# Side-chain swaps in a nanobody against a Streptomyces carbohydrate-binding module

The target comes from a Streptomyces protein containing a glycosyl hydrolase family 98 putative carbohydrate-binding module.

Target sequence: MSDLGYDVTGDGTRPEIQLGESSWVWQRYGMSIDGKQYARGVTVHGDSSVTIALNRQCTAYDALAGVDDMTLGLGKVSFSVYADGVRLWHSGTVRGNDPAVPVHVNLTGRRTVRLVVQPHGGLLDRAALADWAESRFTCR

Starting nanobody (VHH): ELQLVESGGGLVQAGGSLTVSCAASGRGFSRKILGWSRQAPGKERELVAGISPNGEIFYADTVKGRFTISRDNAKNTLYLQMNSLKPEDTAMYYCAALRVGRDANGKYYWGQGTQVTVSG

The predicted pose of the binder on its target:
């Protein structure tokens, strides 16, 4: 996912972040959750939504979801994965200093996926840094 | 174990500049995620800036373009250069460093803070 581009001219053969339908995304090559380092992924805010076009080319999404350590142990959020408007996965409450939560969802036949982070509390949780670490689509 | 002491706070006029420092004693400074948070009276503590061991930097939107975080691994010191200060930047500023290790519970070392007061 950290290697995905924004492609307003997309050819429909690769997963693409939908520019006008997504919150801020920081594509990274290194991040840390609960003191554990991950080689790549994306960082988003604690109140965020990222829409990825799949065009039915993909069968799975895998990630490790957690509050980024640069949030300094602050923040309380939840993570969800939607495909074509249906929630396929939900983390429950995830706090700063919690270990990353494994994500695995079946995307076979899906046109879009939406990665959602929701704050649990006040304004601090909205500004938290949340990670979809080692974020991968398995596609044809 | 890492110990953190902030310094450099004070009273400054709006539009002015100030640098706060965080001196660390102990091991592992260069391999830690470091950052600054702040808390104004009656408000929740908020993230200001963070810096990773490999040099990745994050700024909160409220300070981006005005504040600069940096680390000097030779001196075990974290800095926050604050420019174009506004009264809403008035807060206690806290330095943090990530505790590492599987059984460390991911907790952070925190300093006691240094007060920054910006007068209009």
């Amino acid at each position: 996912m950290s290697d995905l581009g924004y492609d307003v001219t997309g050819d429909g053969t690769r997963p693409e972040i939908q520019l006008g339908e997504s919150s801020w995304v920081w594509q990274r090559y290194g991040m840390s959750i609960d003191g554990k380092q991950y080689a790549r992924g994306v960082t988003v805010h604690g109140d965020s939504s990222v829409t990825i076009a799949l065009n039915r080319q993909c069968t799975a999404y895998d990630a490790l979801a957690g509050v980024d350590d640069m949030t300094l142990g602050l923040g309380k959020v939840s993570f969800s994965v939607y495909a074509d408007g249906v929630r396929l996965w939900h983390s429950g409450t995830v706090r700063g200093n919690d270990p990353a939560v494994p994500v695995h969802v079946n995307l076979t036949g899906r046109r879009t996926v939406r990665l959602v982070v929701q704050p649990h509390g006040g304004l601090l949780d909205r500004a938290a840094l949340a990670d979809w670490a080692e974020s991968r689509f398995t596609c044809r | 174990e890492l110990q953190l002491v902030e310094s450099g706070g004070g009273l400054v006029q709006a539009g002015g500049s100030l640098t706060v420092s965080c001196a660390a004693s102990g091991r592992g400074f260069s391999r830690k995620i470091l950052g600054w948070s702040r808390q104004a009276p009656g408000k929740e503590r908020e993230l200001v800036a963070g810096i990773s061991p490999n040099g990745e930097i994050f700024y909160a939107d409220t300070v981006k373009g005005r504040f600069t975080i940096s680390r000097d691994n030779a001196k075990n010191t974290l800095y926050l250069q604050m420019n174009s200060l506004k009264p809403e930047d008035t807060a206690m500023y806290y330095c943090a460093a990530l505790r590492v290790g599987r059984d460390a519970n991911g907790k952070y070392y925190w300093g006691q803070g240094t007060q920054v007061t910006v007068s209009g």

Numbering runs sequentially along each chain, and residues belong to the binder unless labeled as the target's. At the starting site, I33, L47, A96, L98, Y108 and W110 gather around target D69 to G73, a short helical turn leading into a loop. In CDR2, E56 and F58 meet the target's strand residues W26, R28 and L129.

All structures and binding effects described here are computed predictions, not measurements. Each step is compared with the parent, the best design so far, and swaps are kept only where stated.

## Step 1: Y108->F

Y108 in CDR3 lies against target D69, L72, G73 and N97, and hydrogen-bonds to the D69 backbone. Removing its hydroxyl is predicted to improve binding, and F108 enters the parent. The ring still covers target D69, L72 and G73, suggesting that nonpolar packing matters more here than the lost bond.

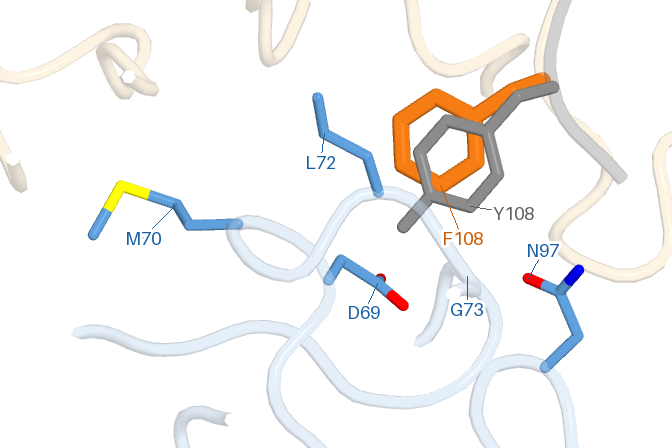
Y108->F beside target D69, M70, L72, G73 and N97, with the old side chain gray, the new one orange and target residues blue. Throughout, dashed lines are the polar contacts of just the one model drawn; the discussion ignores those that don't recur across predictions.

## Step 2: F58->Y/L98->K

F58 touches target H45 and L129, while L98 in CDR3 rests on target D69. The calculation favors the pair, and both swaps are kept.

Y58 packs against target W24, W26 and L129 and hydrogen-bonds to target H45. K98 forms salt bridges with target D34 and D69, plus a hydrogen bond to target N97. A positive charge plausibly suits this acidic patch better than leucine, although neither swap can be credited alone.

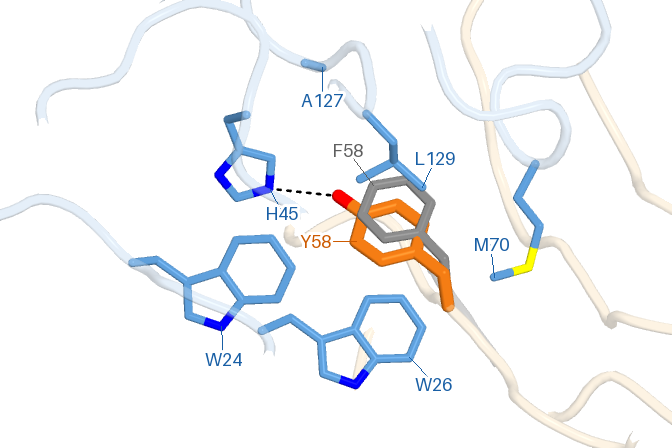
F58->Y among target W24, W26, H45 and L129.

## Step 3: A96->L/V100->L

In CDR3, A96 contacts target L72, and V100 contacts target G35 and Q37. Together the swaps are predicted to destabilize the complex severely. No reliable binding arrangement emerges, so new contacts cannot be assigned. Either larger side chain might crowd a close fit.

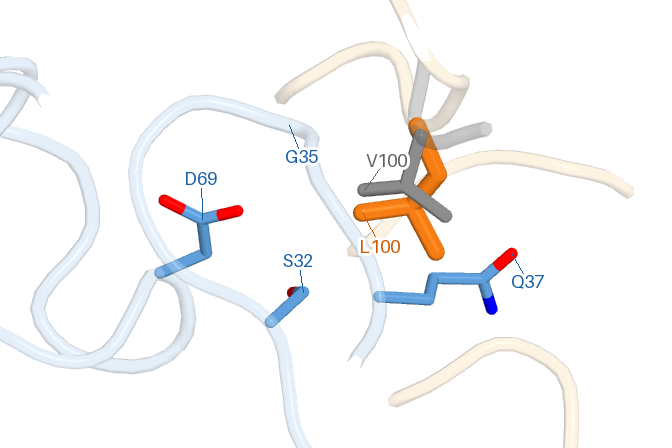
V100->L near target S32, G35, Q37 and D69.

## Step 4: G35->Y/Y58->I

The binder's G35, in CDR1, grazes target L72, while Y58 meets target W24, W26, H45 and L129. This combination is strongly disfavored by the calculation, and the nanobody cannot be placed with confidence. Added bulk at 35, loss of the ring at 58, or both could be responsible.

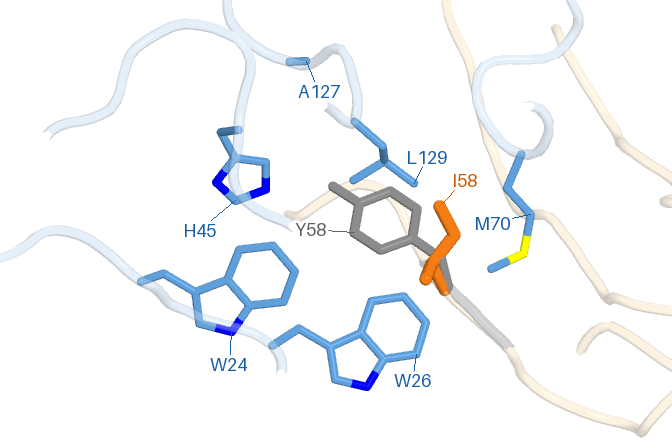
Y58->I near target W24, W26, H45 and L129, with the variant overlaid on the parent's pose.

## Step 5: K107->R

K107 in CDR3 has no lasting contact with the target. Predicted binding is essentially unchanged by the swap. Arginine also stays clear, apparently offering the same charge with no partner.

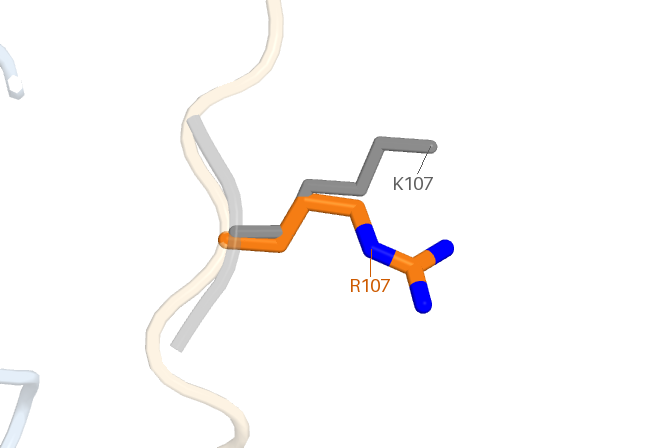
K107->R, with no target residue close enough to draw.

## Step 6: N54->S

N54 in CDR2 just brushes target Y29. The calculation has no real preference between asparagine and serine. The shorter side chain finds no consistent contact, so the original touch probably contributes little.

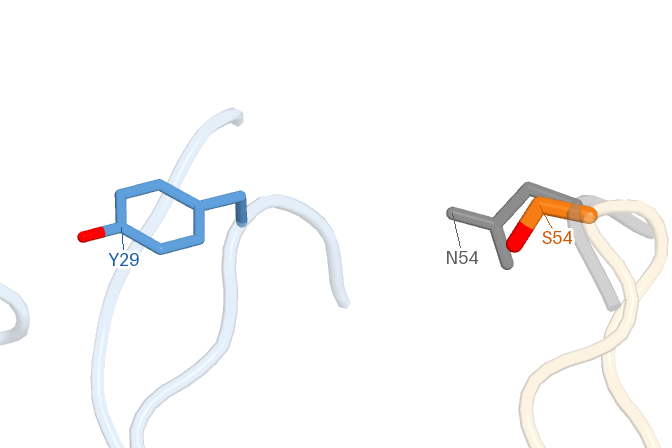
N54->S near target Y29.

## Step 7: G35->L/F108->M

Binder G35 lightly touches target L72, and F108 covers target D69, L72 and G73. The swaps are predicted to impair binding greatly, leaving no dependable model of the complex. As in step 4, there may be no room for a large side chain at 35, but losing the ring at 108 confounds that reading.

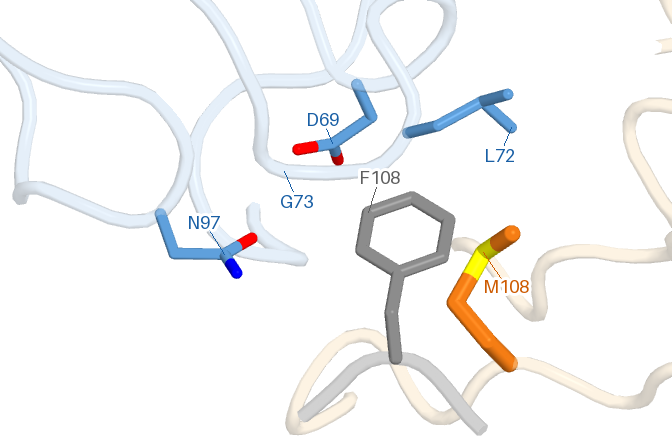
F108->M beside target D69, L72, G73 and N97.

## Step 8: F108->H

The phenyl ring over target D69, L72 and G73 becomes a smaller, polar imidazole. This is predicted to diminish binding.

H108 hydrogen-bonds to target N97 and the target G73 backbone but leaves target D69. Elsewhere, K98 loses its salt bridge to target D34, L47 its contact with target T71, and V100 its contact with target Q37. The new bonds seem not to repay these losses.

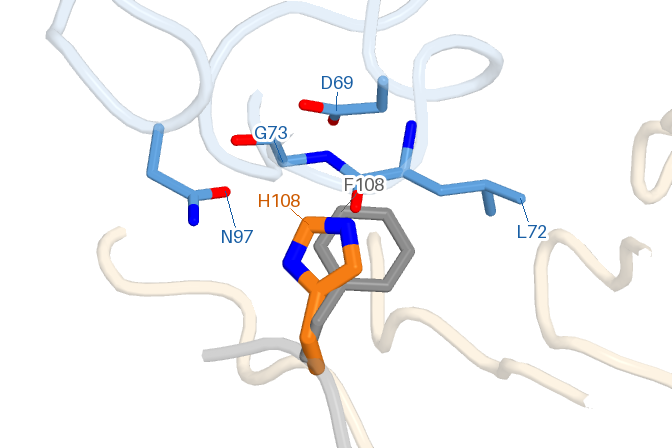
F108->H beside target D69, L72, G73 and N97.

## Step 9: I33->Y

I33 in CDR1 sits against the target's helical D69 and M70. Tyrosine here is heavily disfavored by the calculation. It keeps both neighbors and adds target S32, so the contacts alone do not explain the result. The ring may be too large for the space.

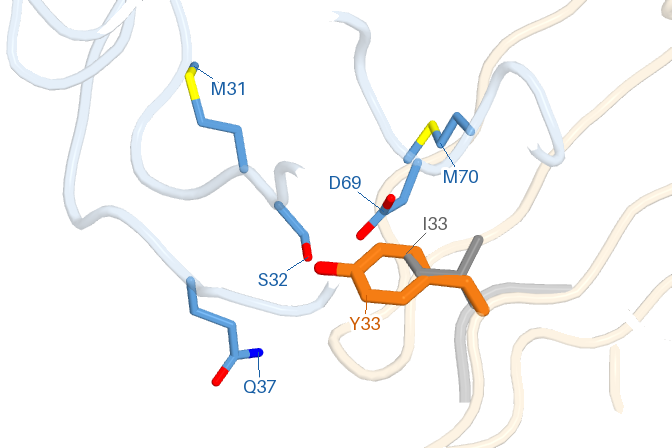
I33->Y among target M31, S32, Q37, D69 and M70.

## Step 10: G106->L/F108->S

G106 in CDR3 skims target D34 and N97, while F108 rests on target D69, L72 and G73. The pair is predicted to diminish binding sharply.

L106 finds no stable partner, and S108 only hydrogen-bonds to the target L72 backbone. E44 gains a hydrogen bond to the target L124 backbone, but R45 leaves target L74 and K98 leaves target D34. Lost ring packing is a plausible cause, though replacing a flexible glycine could also disturb the loop.

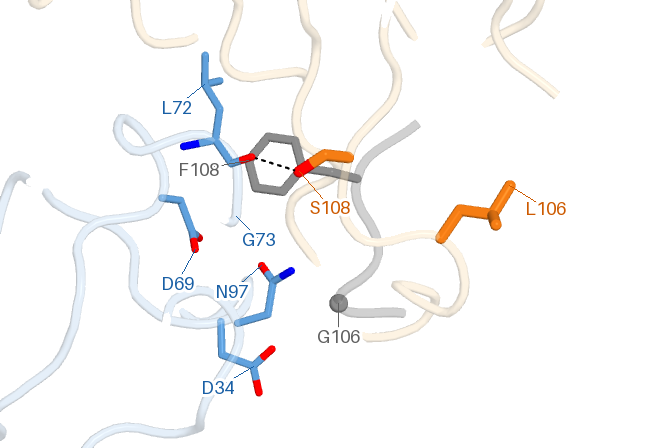
G106->L/F108->S near target D34, D69, L72, G73 and N97.

## Step 11: E56->P

E56 lies against target W26 and forms a salt bridge with target R28. Proline is predicted to destabilize the complex. It still touches target W26 but cannot pair with the arginine. The missing charge is the likely cost, perhaps along with proline's restricted backbone.

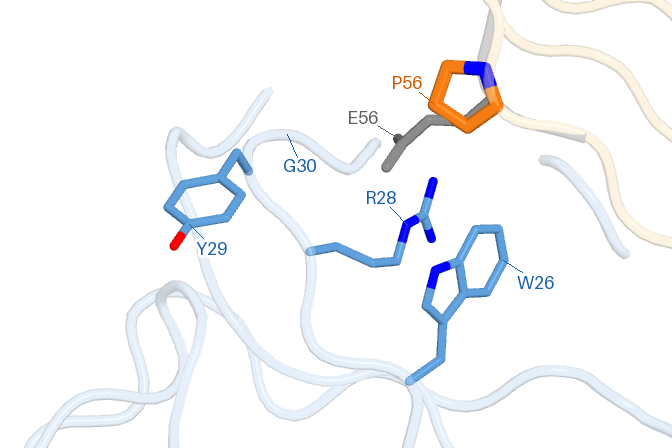
E56->P near target W26, R28, Y29 and G30.

## Step 12: G106->Q/F108->E

G106 sits at the fringe of target D34 and N97, and F108 contacts target D69, L72 and G73. The calculation disfavors these replacements.

Q106 makes no persistent contact, while E108 touches target L72 and hydrogen-bonds to target N97. E44 reaches target L124, but L47 loses target T71 and K98 loses target D34. A carboxylate may be unwelcome near the target's aspartates, although its effect is not isolated.

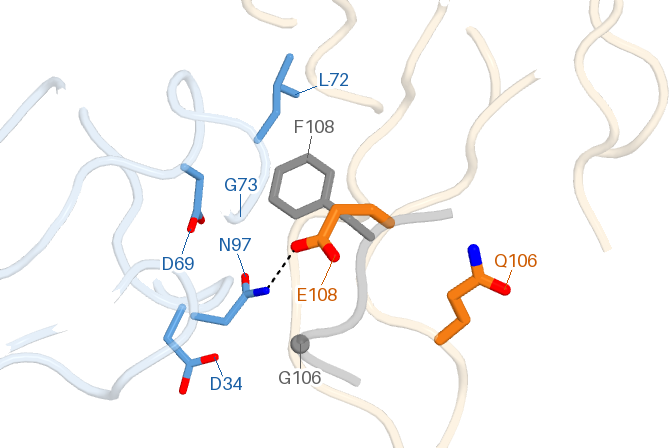
G106->Q/F108->E near target D34, D69, L72, G73 and N97.

## Step 13: V100->Y

V100 nestles against target G35 and Q37. Enlarging it to tyrosine is predicted to impair binding. Y100 retains only target G35, and although the G106 backbone gains a hydrogen bond to target N97, the salt bridge from K98 to target D34 disappears. The bulky ring probably shifts CDR3.

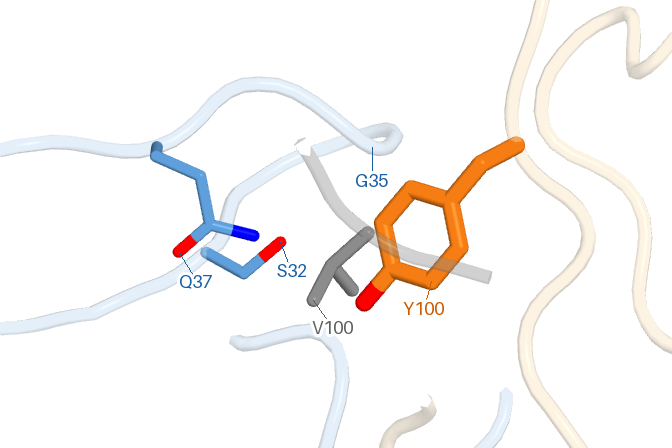
V100->Y near target S32, G35 and Q37, with the parent overlaid on the variant's pose.

## Step 14: I33->V

I33, against target D69 and M70, is shortened by one carbon. This is predicted to boost binding, and V33 joins the parent. Valine touches the same residues, so the contacts offer no explanation. Taken with step 9, the result suggests a tight space suited to a compact side chain.

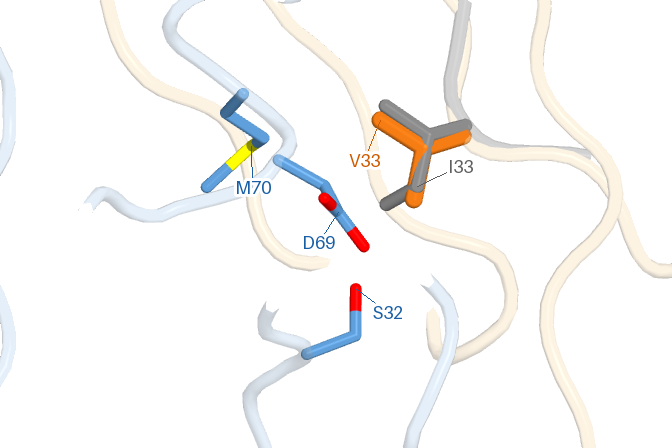
I33->V beside target S32, D69 and M70.

## Step 15: S52->N

S52 in CDR2 makes only glancing contact with target M70. With asparagine, predicted binding stays about level. N52 packs more fully against the methionine, but the cost of burying a polar amide may cancel any gain.

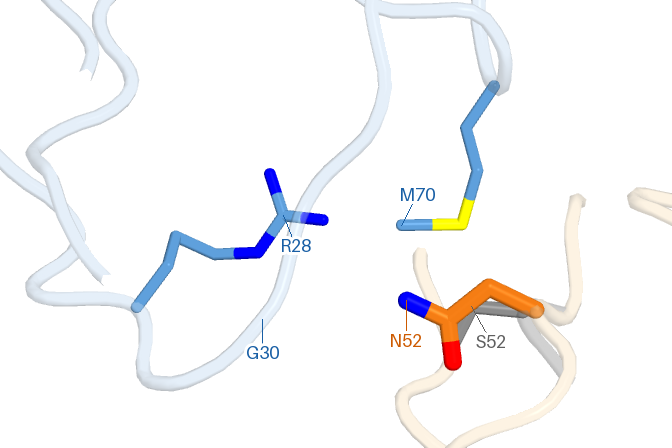
S52->N near target R28, G30 and M70.

## Step 16: K107->R

K107, still free of the target, is swapped again in the parent carrying V33. The change is neither favored nor disfavored by the calculation. R107 now grazes target N97, apparently too lightly to matter.

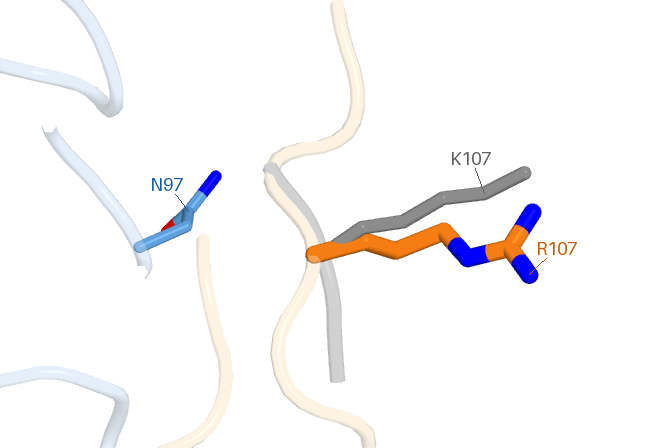
K107->R near target N97.

## Step 17: R102->P

R102 in CDR3 has no regular partner on the target. The predicted stability of the complex hardly moves. Proline likewise stays off the interface, and the loop seems to tolerate its rigidity.

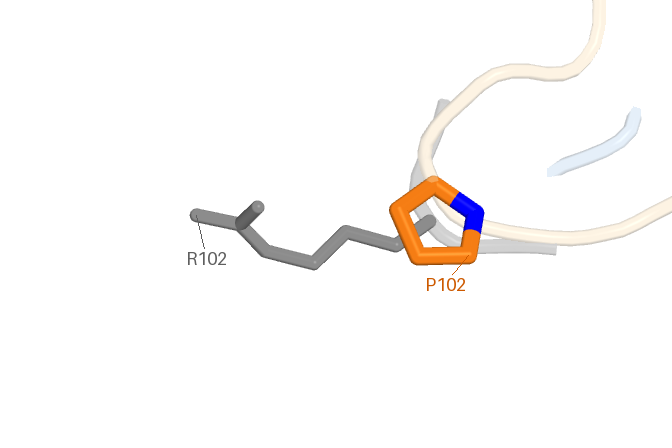
R102->P, with no target residue close enough to draw.

## Step 18: I57->F/F108->H

I57 in CDR2 brushes target W26, and F108 lies over target D69, L72 and G73. Changing both is predicted to impair binding.

F57 remains marginal. H108 packs against target L72 and G73 and hydrogen-bonds to target N97 and the backbones of target D69 and G73, while K98 loses its salt bridge to target D69. Histidine is the likelier cause, since it is disfavored alone in step 8.

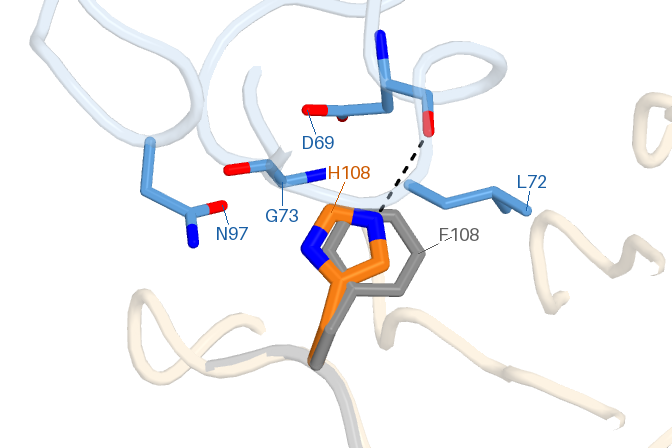
F108->H beside target D69, L72, G73 and N97.

## The design with I33->V/F58->Y/L98->K/Y108->F

The best design comes from step 14, and the calculation favors it strongly over the start.

Final sequence: ELQLVESGGGLVQAGGSLTVSCAASGRGFSRKVLGWSRQAPGKERELVAGISPNGEIYYADTVKGRFTISRDNAKNTLYLQMNSLKPEDTAMYYCAAKRVGRDANGKFYWGQGTQVTVSG

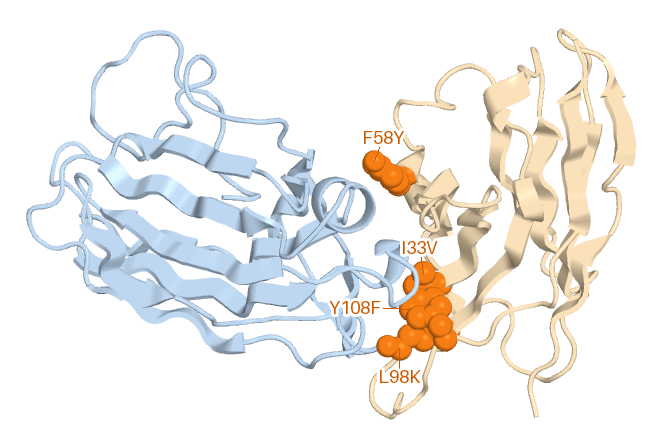
The final complex, with the target pale blue, the binder pale orange and side chains that differ from the start as orange spheres.

## What the target wants from a binder

The predictions favor nonpolar packing around target M70 and L72, with compact valine at 33 and phenylalanine at 108. L47, A96 and W110 also surround target L72, though none is varied alone.

Complementary charges flank this center. E56 pairs with target R28, and K98 with target D34 and D69. The aromatic Y58, favored jointly with K98, lies against target W24, W26, M70 and L129 in the final model, without its earlier bond to target H45. Small V100 fits against target S32, G35 and Q37, beside a backbone hydrogen bond from G101 to target G35.

The predictions argue against tyrosine at 33 or 100, proline at 56, and polar groups at 108, even when they add hydrogen bonds. Enlarging binder G35, A96 or G106 is suspect, but that evidence comes only from paired swaps. The swaps tried at the peripheral positions 52, 54, 102 and 107 make little predicted difference.